# A helical minibinder against a GntR family regulator

The most distinctive residue of the site was a glycine within a helix, where the lack of a side chain left the backbone open beside a group of leucines. It belonged to the target, a GntR family transcriptional regulator from Pseudomonadota, represented here by what may be a single domain.

Target sequence: MHTQAVLQRVRLENTGVPIYVQLREQILRLLGAGVLRPGDQMPTMREVAVALKVDLNTVRHAYDELERLGAITLVRGRGSFVADPPAALNGREATAQTDALAKQVIATALAMGVDPKNLADRITALAGKETKP

Starting binder: SEDEELLQATSVLIKSVIAMIESGKLSNKQAFRQFYLISKLARKAKEDLSPASRRKVDALMEEMAQALFGGLRKNA

Computed backbone of the complex, before any changes:
């Protein structure tokens, strides 16, 4: 998926929401939807500014926030790219992160009145579906 | 119903990640990694959800995106 897909899917509205907020959130939405994937090249800031008729500084503001988040990276001499996820953690760090998330999931489930054991079964089924291509 | 159970499970997962992001204990990159991973799971869940439940999942994902930028530090 190339830079034109981003430019074709971003719609800026005159709603009182700042343009840079709309842009950063819509780009992140494309990432969450799988339209933008790690390694994909982002349109240049100038291409965005020209195509959407937006001030270059406004586009730079949105790109700066995405870069600080770690969602995109500048590759010197090549442009901006959708970032790869951080490398896998070592076994101890991975276990610690998993335990922390599991505890949060249990707490959230109990707060919502959801049985954690039933939830675990659904998570397992959902994870199995993702690993089946 | 099956739709309600899948929606509940998906919602718990997304809300849990939002809570972790809002705790302030994750670096920017760690928070983005959680968003990326949960987004993949949410996409798979939506394949089996009703249109109404998909809209609820989408709203939660938007809340997560706002949480990510709400915690973002300029030079962090």
């Amino acid at each position: 998926m190339h830079t034109q897909a981003v430019l074709q899917r971003v719609r800026l509205e005159n709603t009182g929401v700042p343009i840079y907020v709309q842009l950063r959130e819509q780009i992140l939405r494309l990432l969450g939807a799988g339209v933008l994937r790690p390694g994909d090249q982002m349109p240049t800031m100038r291409e965005v500014a020209v195509a959407l008729k937006v001030d270059l500084n406004t586009v730079r503001h949105a790109y700066d926030e995405l870069e600080r988040l770690g969602a995109i990276t500048l590759v010197r001499g090549r442009g901006s790219f959708v970032a790869d996820p951080p490398a896998a953690l070592n076994g101890r760090e991975a276990t610690a992160q998993t335990d922390a998330l599991a505890k949060q999931v249990i707490a959230t489930a109990l707060a919502m009145g959801v049985d954690p054991k039933n939830l675990a079964d659904r998570i397992t089924a959902l994870a199995g579906k993702e690993t089946k291509p | 119903s099956e739709d309600e159970e899948l929606l509940q499970a998906t919602s718990v997962l997304i809300k849990s990640v939002i809570a972790m992001i809002e705790s302030g204990k994750l670096s920017n990159k760690q928070a983005f990694r959680q968003f990326y991973l949960i987004s993949k799971l949410a996409r798979k869940a939506k394949e089996d959800l009703s249109p109404a439940s998909r809209r609820k999942v989408d709203a939660l994902m938007e809340e997560m995106a706002q949480a990510l930028f709400g915690g973002l530090r300029k030079n962090a």

All structures and binding changes were computed, and none was measured in the laboratory. Each mutant was made from, and compared with, the best design so far, called the template. Substitutions always refer to the three-helix binder.

## Helices 2 and 3 and the tail

N75S altered a helix 3 asparagine that grazed the target's R68. Predicted recognition of the target was about equal to the template's. The serine made no steady contact, suggesting that little depended on this position.

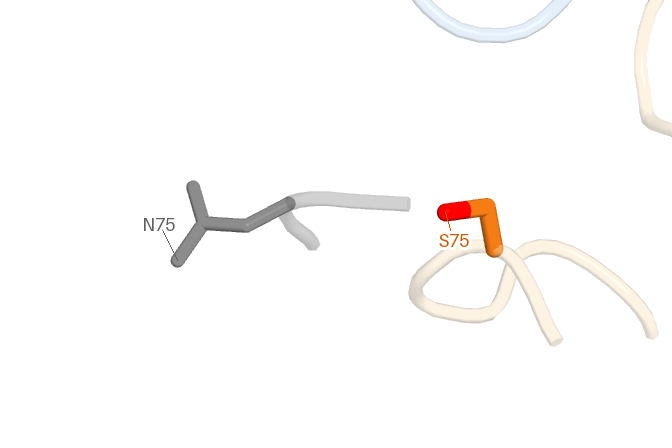
N75S, with the old binder overlaid on the new pose and no target residue near enough to draw; close-ups show old side chains in gray, new ones in orange and target residues in blue. In every panel, a dashed line is a polar contact in that particular model; the text counts only contacts that most of the models share.

N28F/F69Y replaced a helix 2 asparagine hydrogen-bonded to the backbone of target R68, and a helix 3 phenylalanine lying against target R24, E25, L28, E65, L66 and L69. The net prediction was poorer binding. F28 lost the hydrogen bond, while Y69 bonded to the E25 backbone but covered less of the patch. Either change could have been responsible.

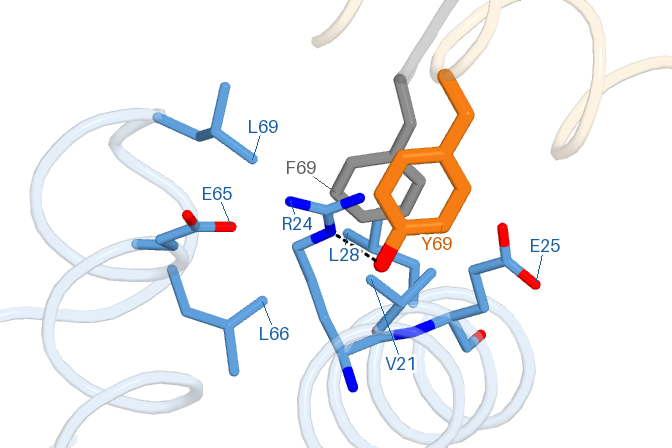
F69Y among target R24, E25, L28, E65, L66 and L69.

R33E/L68M changed a helix 2 arginine bonded to the backbone of target P86, and a helix 3 leucine touching target L69. The computed verdict was strongly unfavorable. M68 additionally reached target L28, but E33 could not donate the arginine's hydrogen bond, a plausible though unisolated cause.

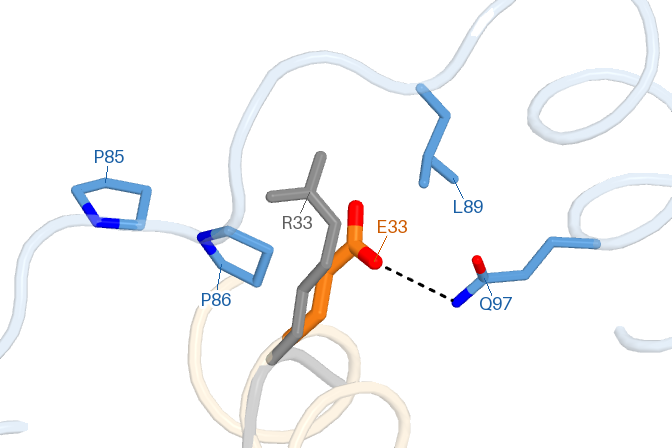
R33E near target P85, P86, L89 and Q97.

N28H revisited the asparagine beside target R68 and L69. With this substitution, the binder was expected to bind about equally well. Histidine touched L69 and hydrogen-bonded to R68, apparently filling a similar role.

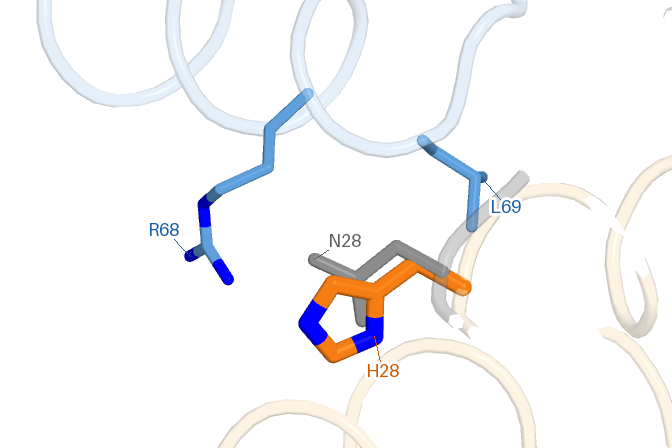
N28H beside target R68 and L69.

F35W/A76D altered a helix 2 phenylalanine resting on target L28 and the helical glycine, G32, along with a tail alanine lacking steady contacts. Modelled recognition improved, and this mutant became the template. W35 also reached L31, while D76 found no steady partner. A broader ring may have suited the flat surface over the glycine, but neither substitution was tested alone.

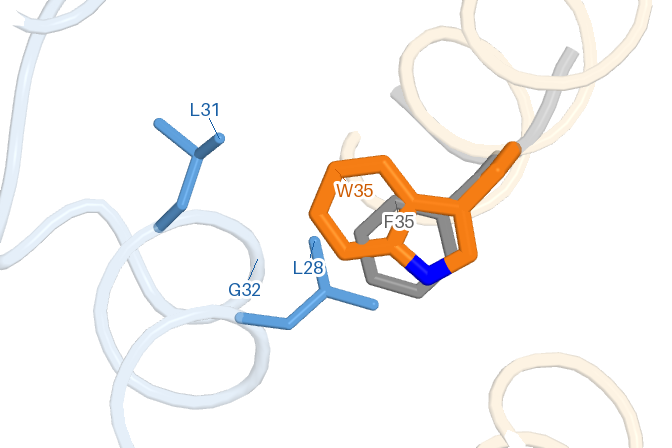
F35W against target L28, L31 and G32.

## Contacts along helices 1 and 3

V12T changed a helix 1 valine nestled among target T108, A109, M112, V114 and L119. The result was improved predicted binding, and T12 was carried forward. Threonine kept these neighbors except V114. Its hydroxyl may have suited a partly polar pocket, although no new hydrogen bond appeared there and contacts also shifted elsewhere.

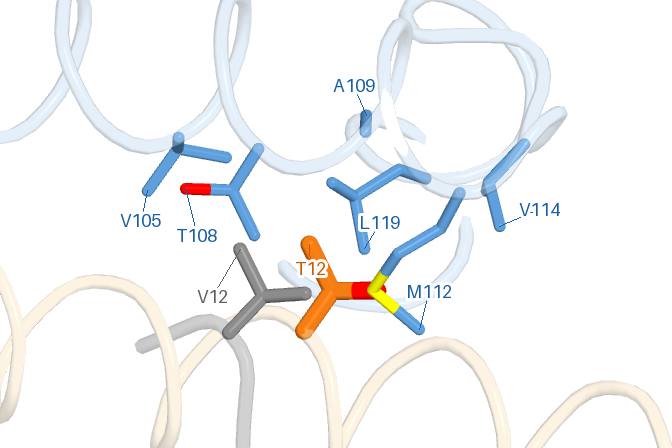
V12T among target T108, A109, M112, V114 and L119.

E62Y replaced the helix 3 glutamate that formed a salt bridge with target R29. The modelled effect was highly unfavorable. Tyrosine lay against target E25 instead, which probably could not compensate for the lost charge pair.

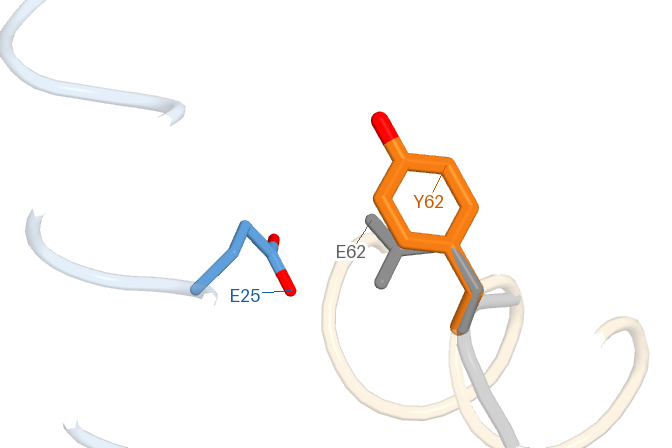
E62Y near target E25, with the old binder overlaid on the new pose.

E62R placed a positive charge at the same position opposite R29. This binder was expected to bind worse. The arginine only brushed E25. Both replacements thus pointed to the value of the salt bridge, though the contacts did not explain why tyrosine cost more.

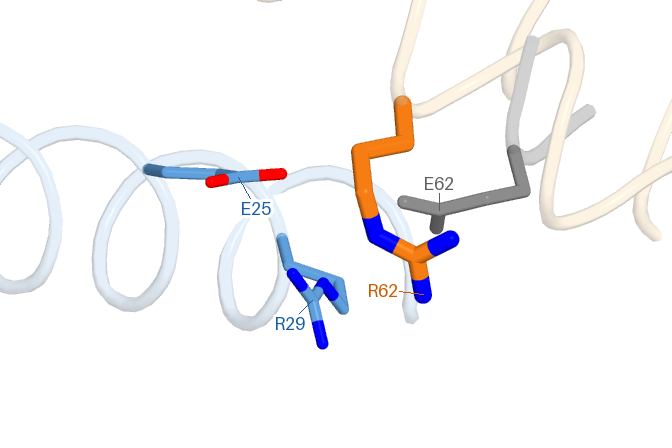
E62R near target E25 and R29.

## Margins of the interface

L6G removed a helix 1 side chain touching target L126. Predicted recognition was essentially unchanged, and the template was retained. Glycine only skimmed target R122, so the leucine contact seemed dispensable.

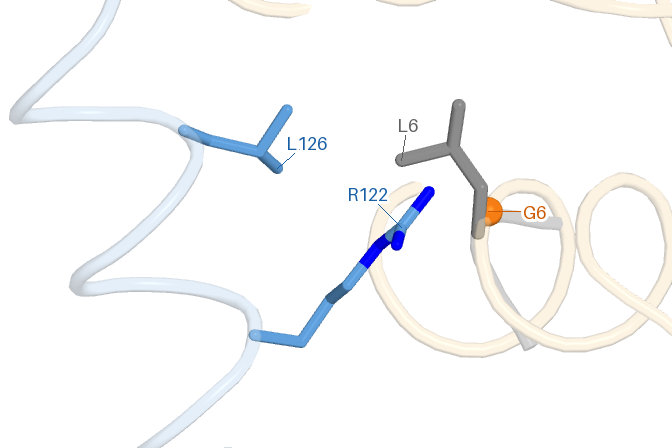
L6G near target R122 and L126.

L37F enlarged a helix 2 residue resting on target P86. The outcome was better computed binding, making this the new template. F37 itself scarcely met P86, but binder K29 now lay along target A87 and L89 and bonded to the A88 backbone. The benefit may therefore have been indirect, through a different seating of that loop.

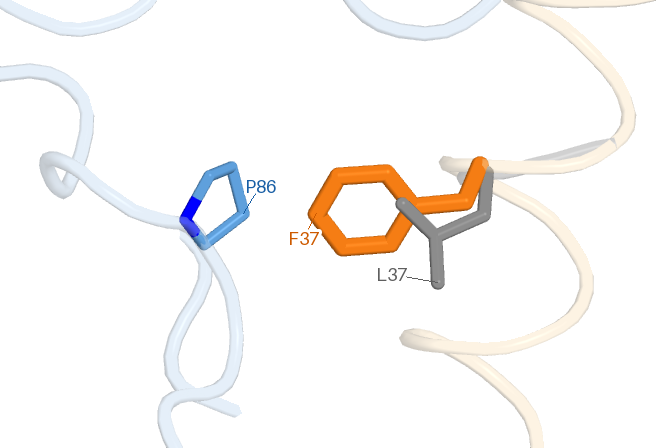
L37F beside target P86.

L72D/R73L altered two helix 3 residues: a leucine against target R24 and L69, and an arginine that touched V21 and paired with E25. The predicted verdict was markedly unfavorable. D72 hydrogen-bonded to target Y20 but approached the like-charged E65, while L73 settled against E65, R68 and L69. Repulsion and the lost salt bridge may both have contributed.

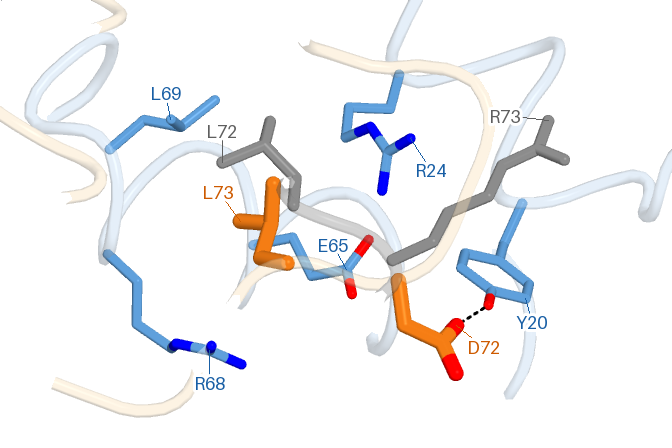
L72D/R73L near target Y20, R24, E65, R68 and L69, with the old binder overlaid on the new pose.

## The faces of the three helices

T12I returned to the threonine among target T108, A109, M112 and L119. With isoleucine, the binder was predicted to bind less well, despite regaining contact with V114. Since threonine also outperformed valine, the pocket seemed to prefer a small, somewhat polar residue to greater hydrophobic bulk.

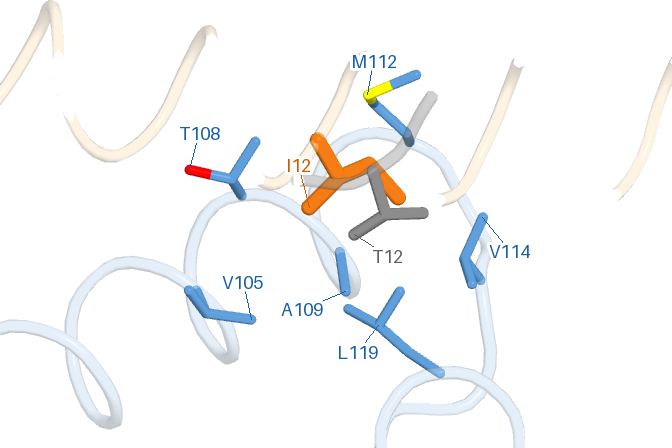
T12I among target T108, A109, M112, V114 and L119.

S39A/F69L changed a helix 2 serine grazing target G32, and the phenylalanine now against target E25, L28 and R29. Modelled recognition was far poorer. A39 rested on G32, while L69 of the binder touched R24, E25 and L28 but missed R29. Loss of the aromatic face was a possible cause, inseparable from the serine change.

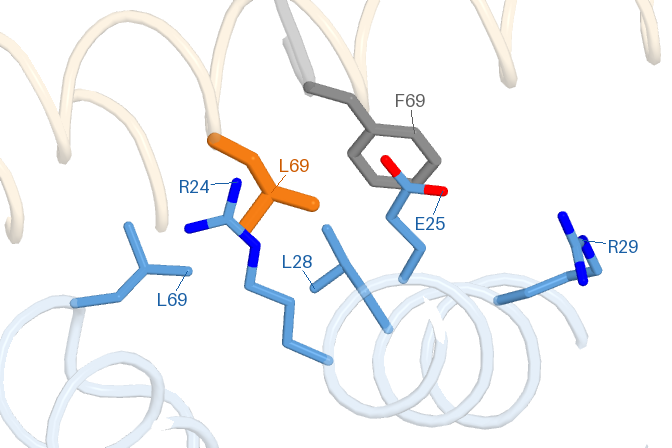
F69L near target R24, E25, L28, R29 and L69.

R33F/R43E replaced two helix 2 arginines. R33 had hydrogen-bonded to target Q97 and the A87 backbone, and R43 to the G32 backbone. The overall prediction was much poorer binding. The pose shifted, with F33 lying along target A83 to P86, E43 hardly reaching G32 and A33, and helix 1 losing contacts. The missing hydrogen bonds had probably helped to position the binder.

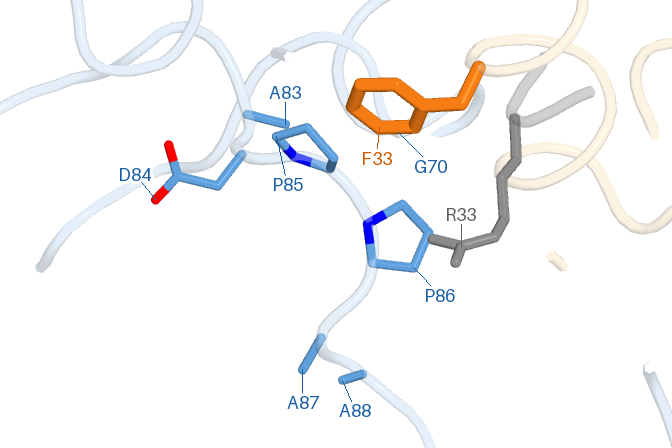
R33F beside the target stretch from A83 to A88.

S16G removed a helix 1 side chain that touched target Q104 and V105 and hydrogen-bonded to T108. The computed verdict was unfavorable. Glycine kept only faint contact with them, and the lost hydroxyl or a more flexible helix could explain the decline.

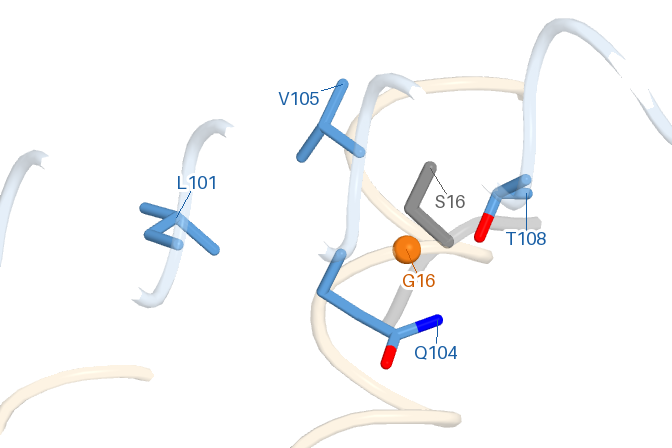
S16G facing target L101, Q104, V105 and T108.

A9L enlarged a helix 1 alanine lying against target R122. This mutant was expected to bind far worse. Leucine added contact with L119, but its bulk may have disturbed the close fit between the helices.

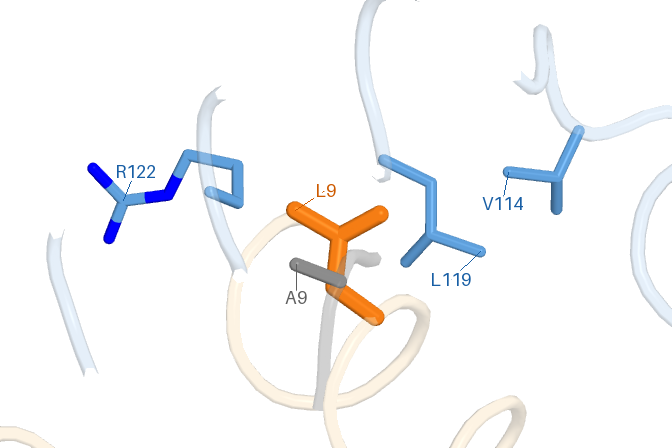
A9L near target V114, L119 and R122.

## The chain ends and the helical glycine

E2P altered a glutamate at the start of helix 1, in marginal contact with target R122. Predicted recognition fell below the template's. Proline made no steady contact. A weak electrostatic attraction may have been lost, but the contacts offered little explanation.

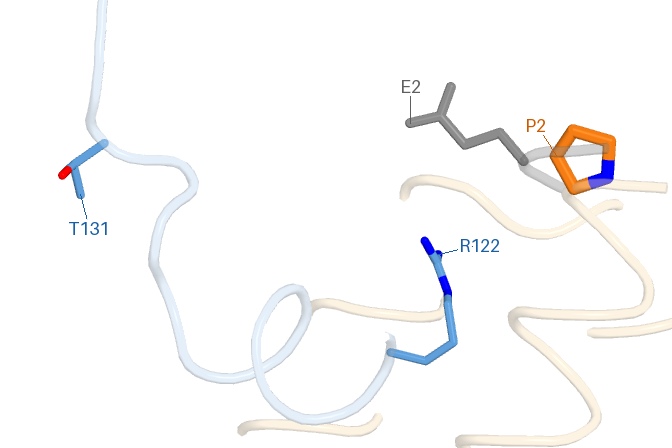
E2P near target R122 and T131.

K15M/D76V changed a helix 1 lysine against target M112, and the tail aspartate, which by now paired with target R24 despite lying near E65. The result was much weaker modelled binding. M15 preserved the M112 contact, whereas V76 had no steady partner. The lost salt bridge was the more visible explanation, though it was not isolated.

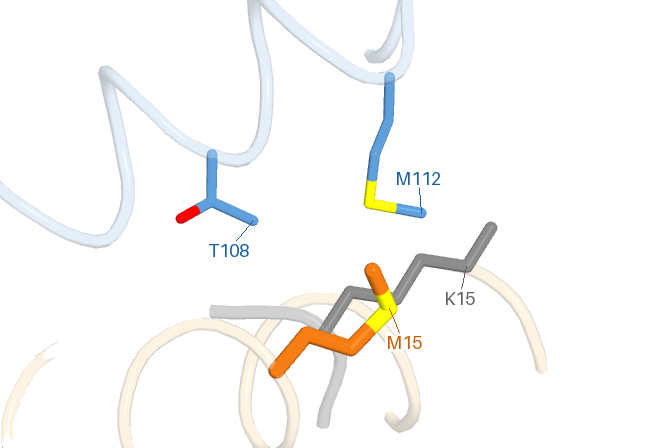
K15M beside target T108 and M112.

R43F replaced only the arginine that touched target A33 and bonded to the G32 backbone. The predicted effect was strongly unfavorable. Phenylalanine touched both residues but could donate no hydrogen bond. As with glutamate earlier, losing a donor to this exposed backbone was the likely problem.

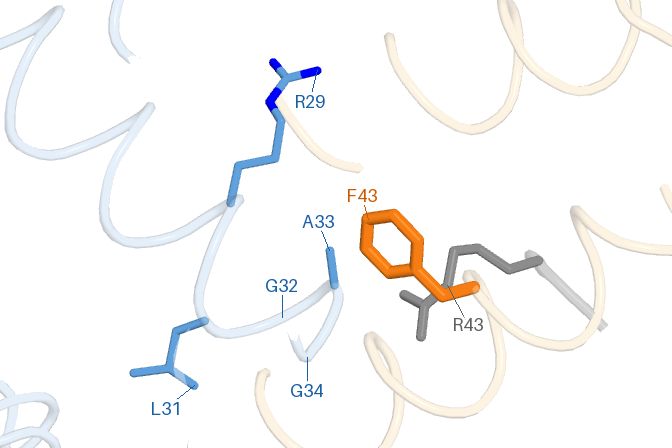
R43F near target R29, L31, G32, A33 and G34.

## The assembled interface

The best design carried V12T, F35W, L37F and A76D. It had a confidently modelled interface and was predicted to bind far better than the starting binder.

Final sequence: SEDEELLQATSTLIKSVIAMIESGKLSNKQAFRQWYFISKLARKAKEDLSPASRRKVDALMEEMAQALFGGLRKND

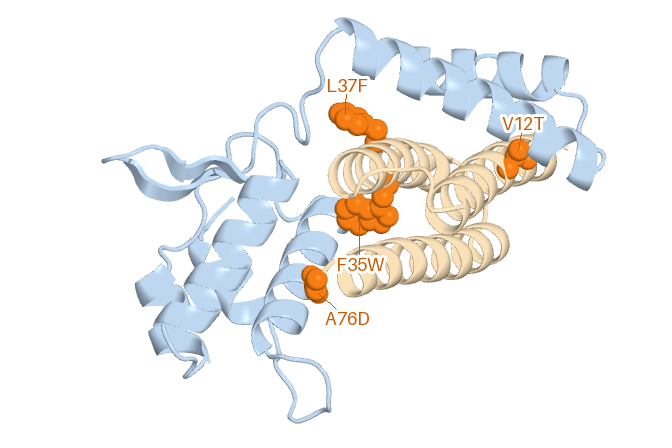
The final complex, with the target in pale blue, the binder in pale orange and side chains differing from the start as orange spheres.

The predictions favored small residues on helix 1: alanine at 9 against target R122, threonine at 12 near T108 and M112, and serine at 16 bonding to T108. On helix 2, they favored arginine at 43 for the target's G32 backbone and phenylalanine at 37, apparently acting indirectly. Tryptophan at 35 over target L28 and G32, and arginine at 33 for A87 and Q97, were supported only by paired substitutions.

On helix 3, the predictions favored glutamate at 62 opposite target R29. Paired substitutions also suggested keeping F69 and L72 for nonpolar contact, R73 opposite target E25, and D76 opposite target R24. Binder positions 6, 28 and 75 tolerated the single changes tried. The predictions argued against added bulk at 9 or 12, glycine at 16, proline at 2, and trading these salt bridges or backbone hydrogen bonds for hydrophobic contact.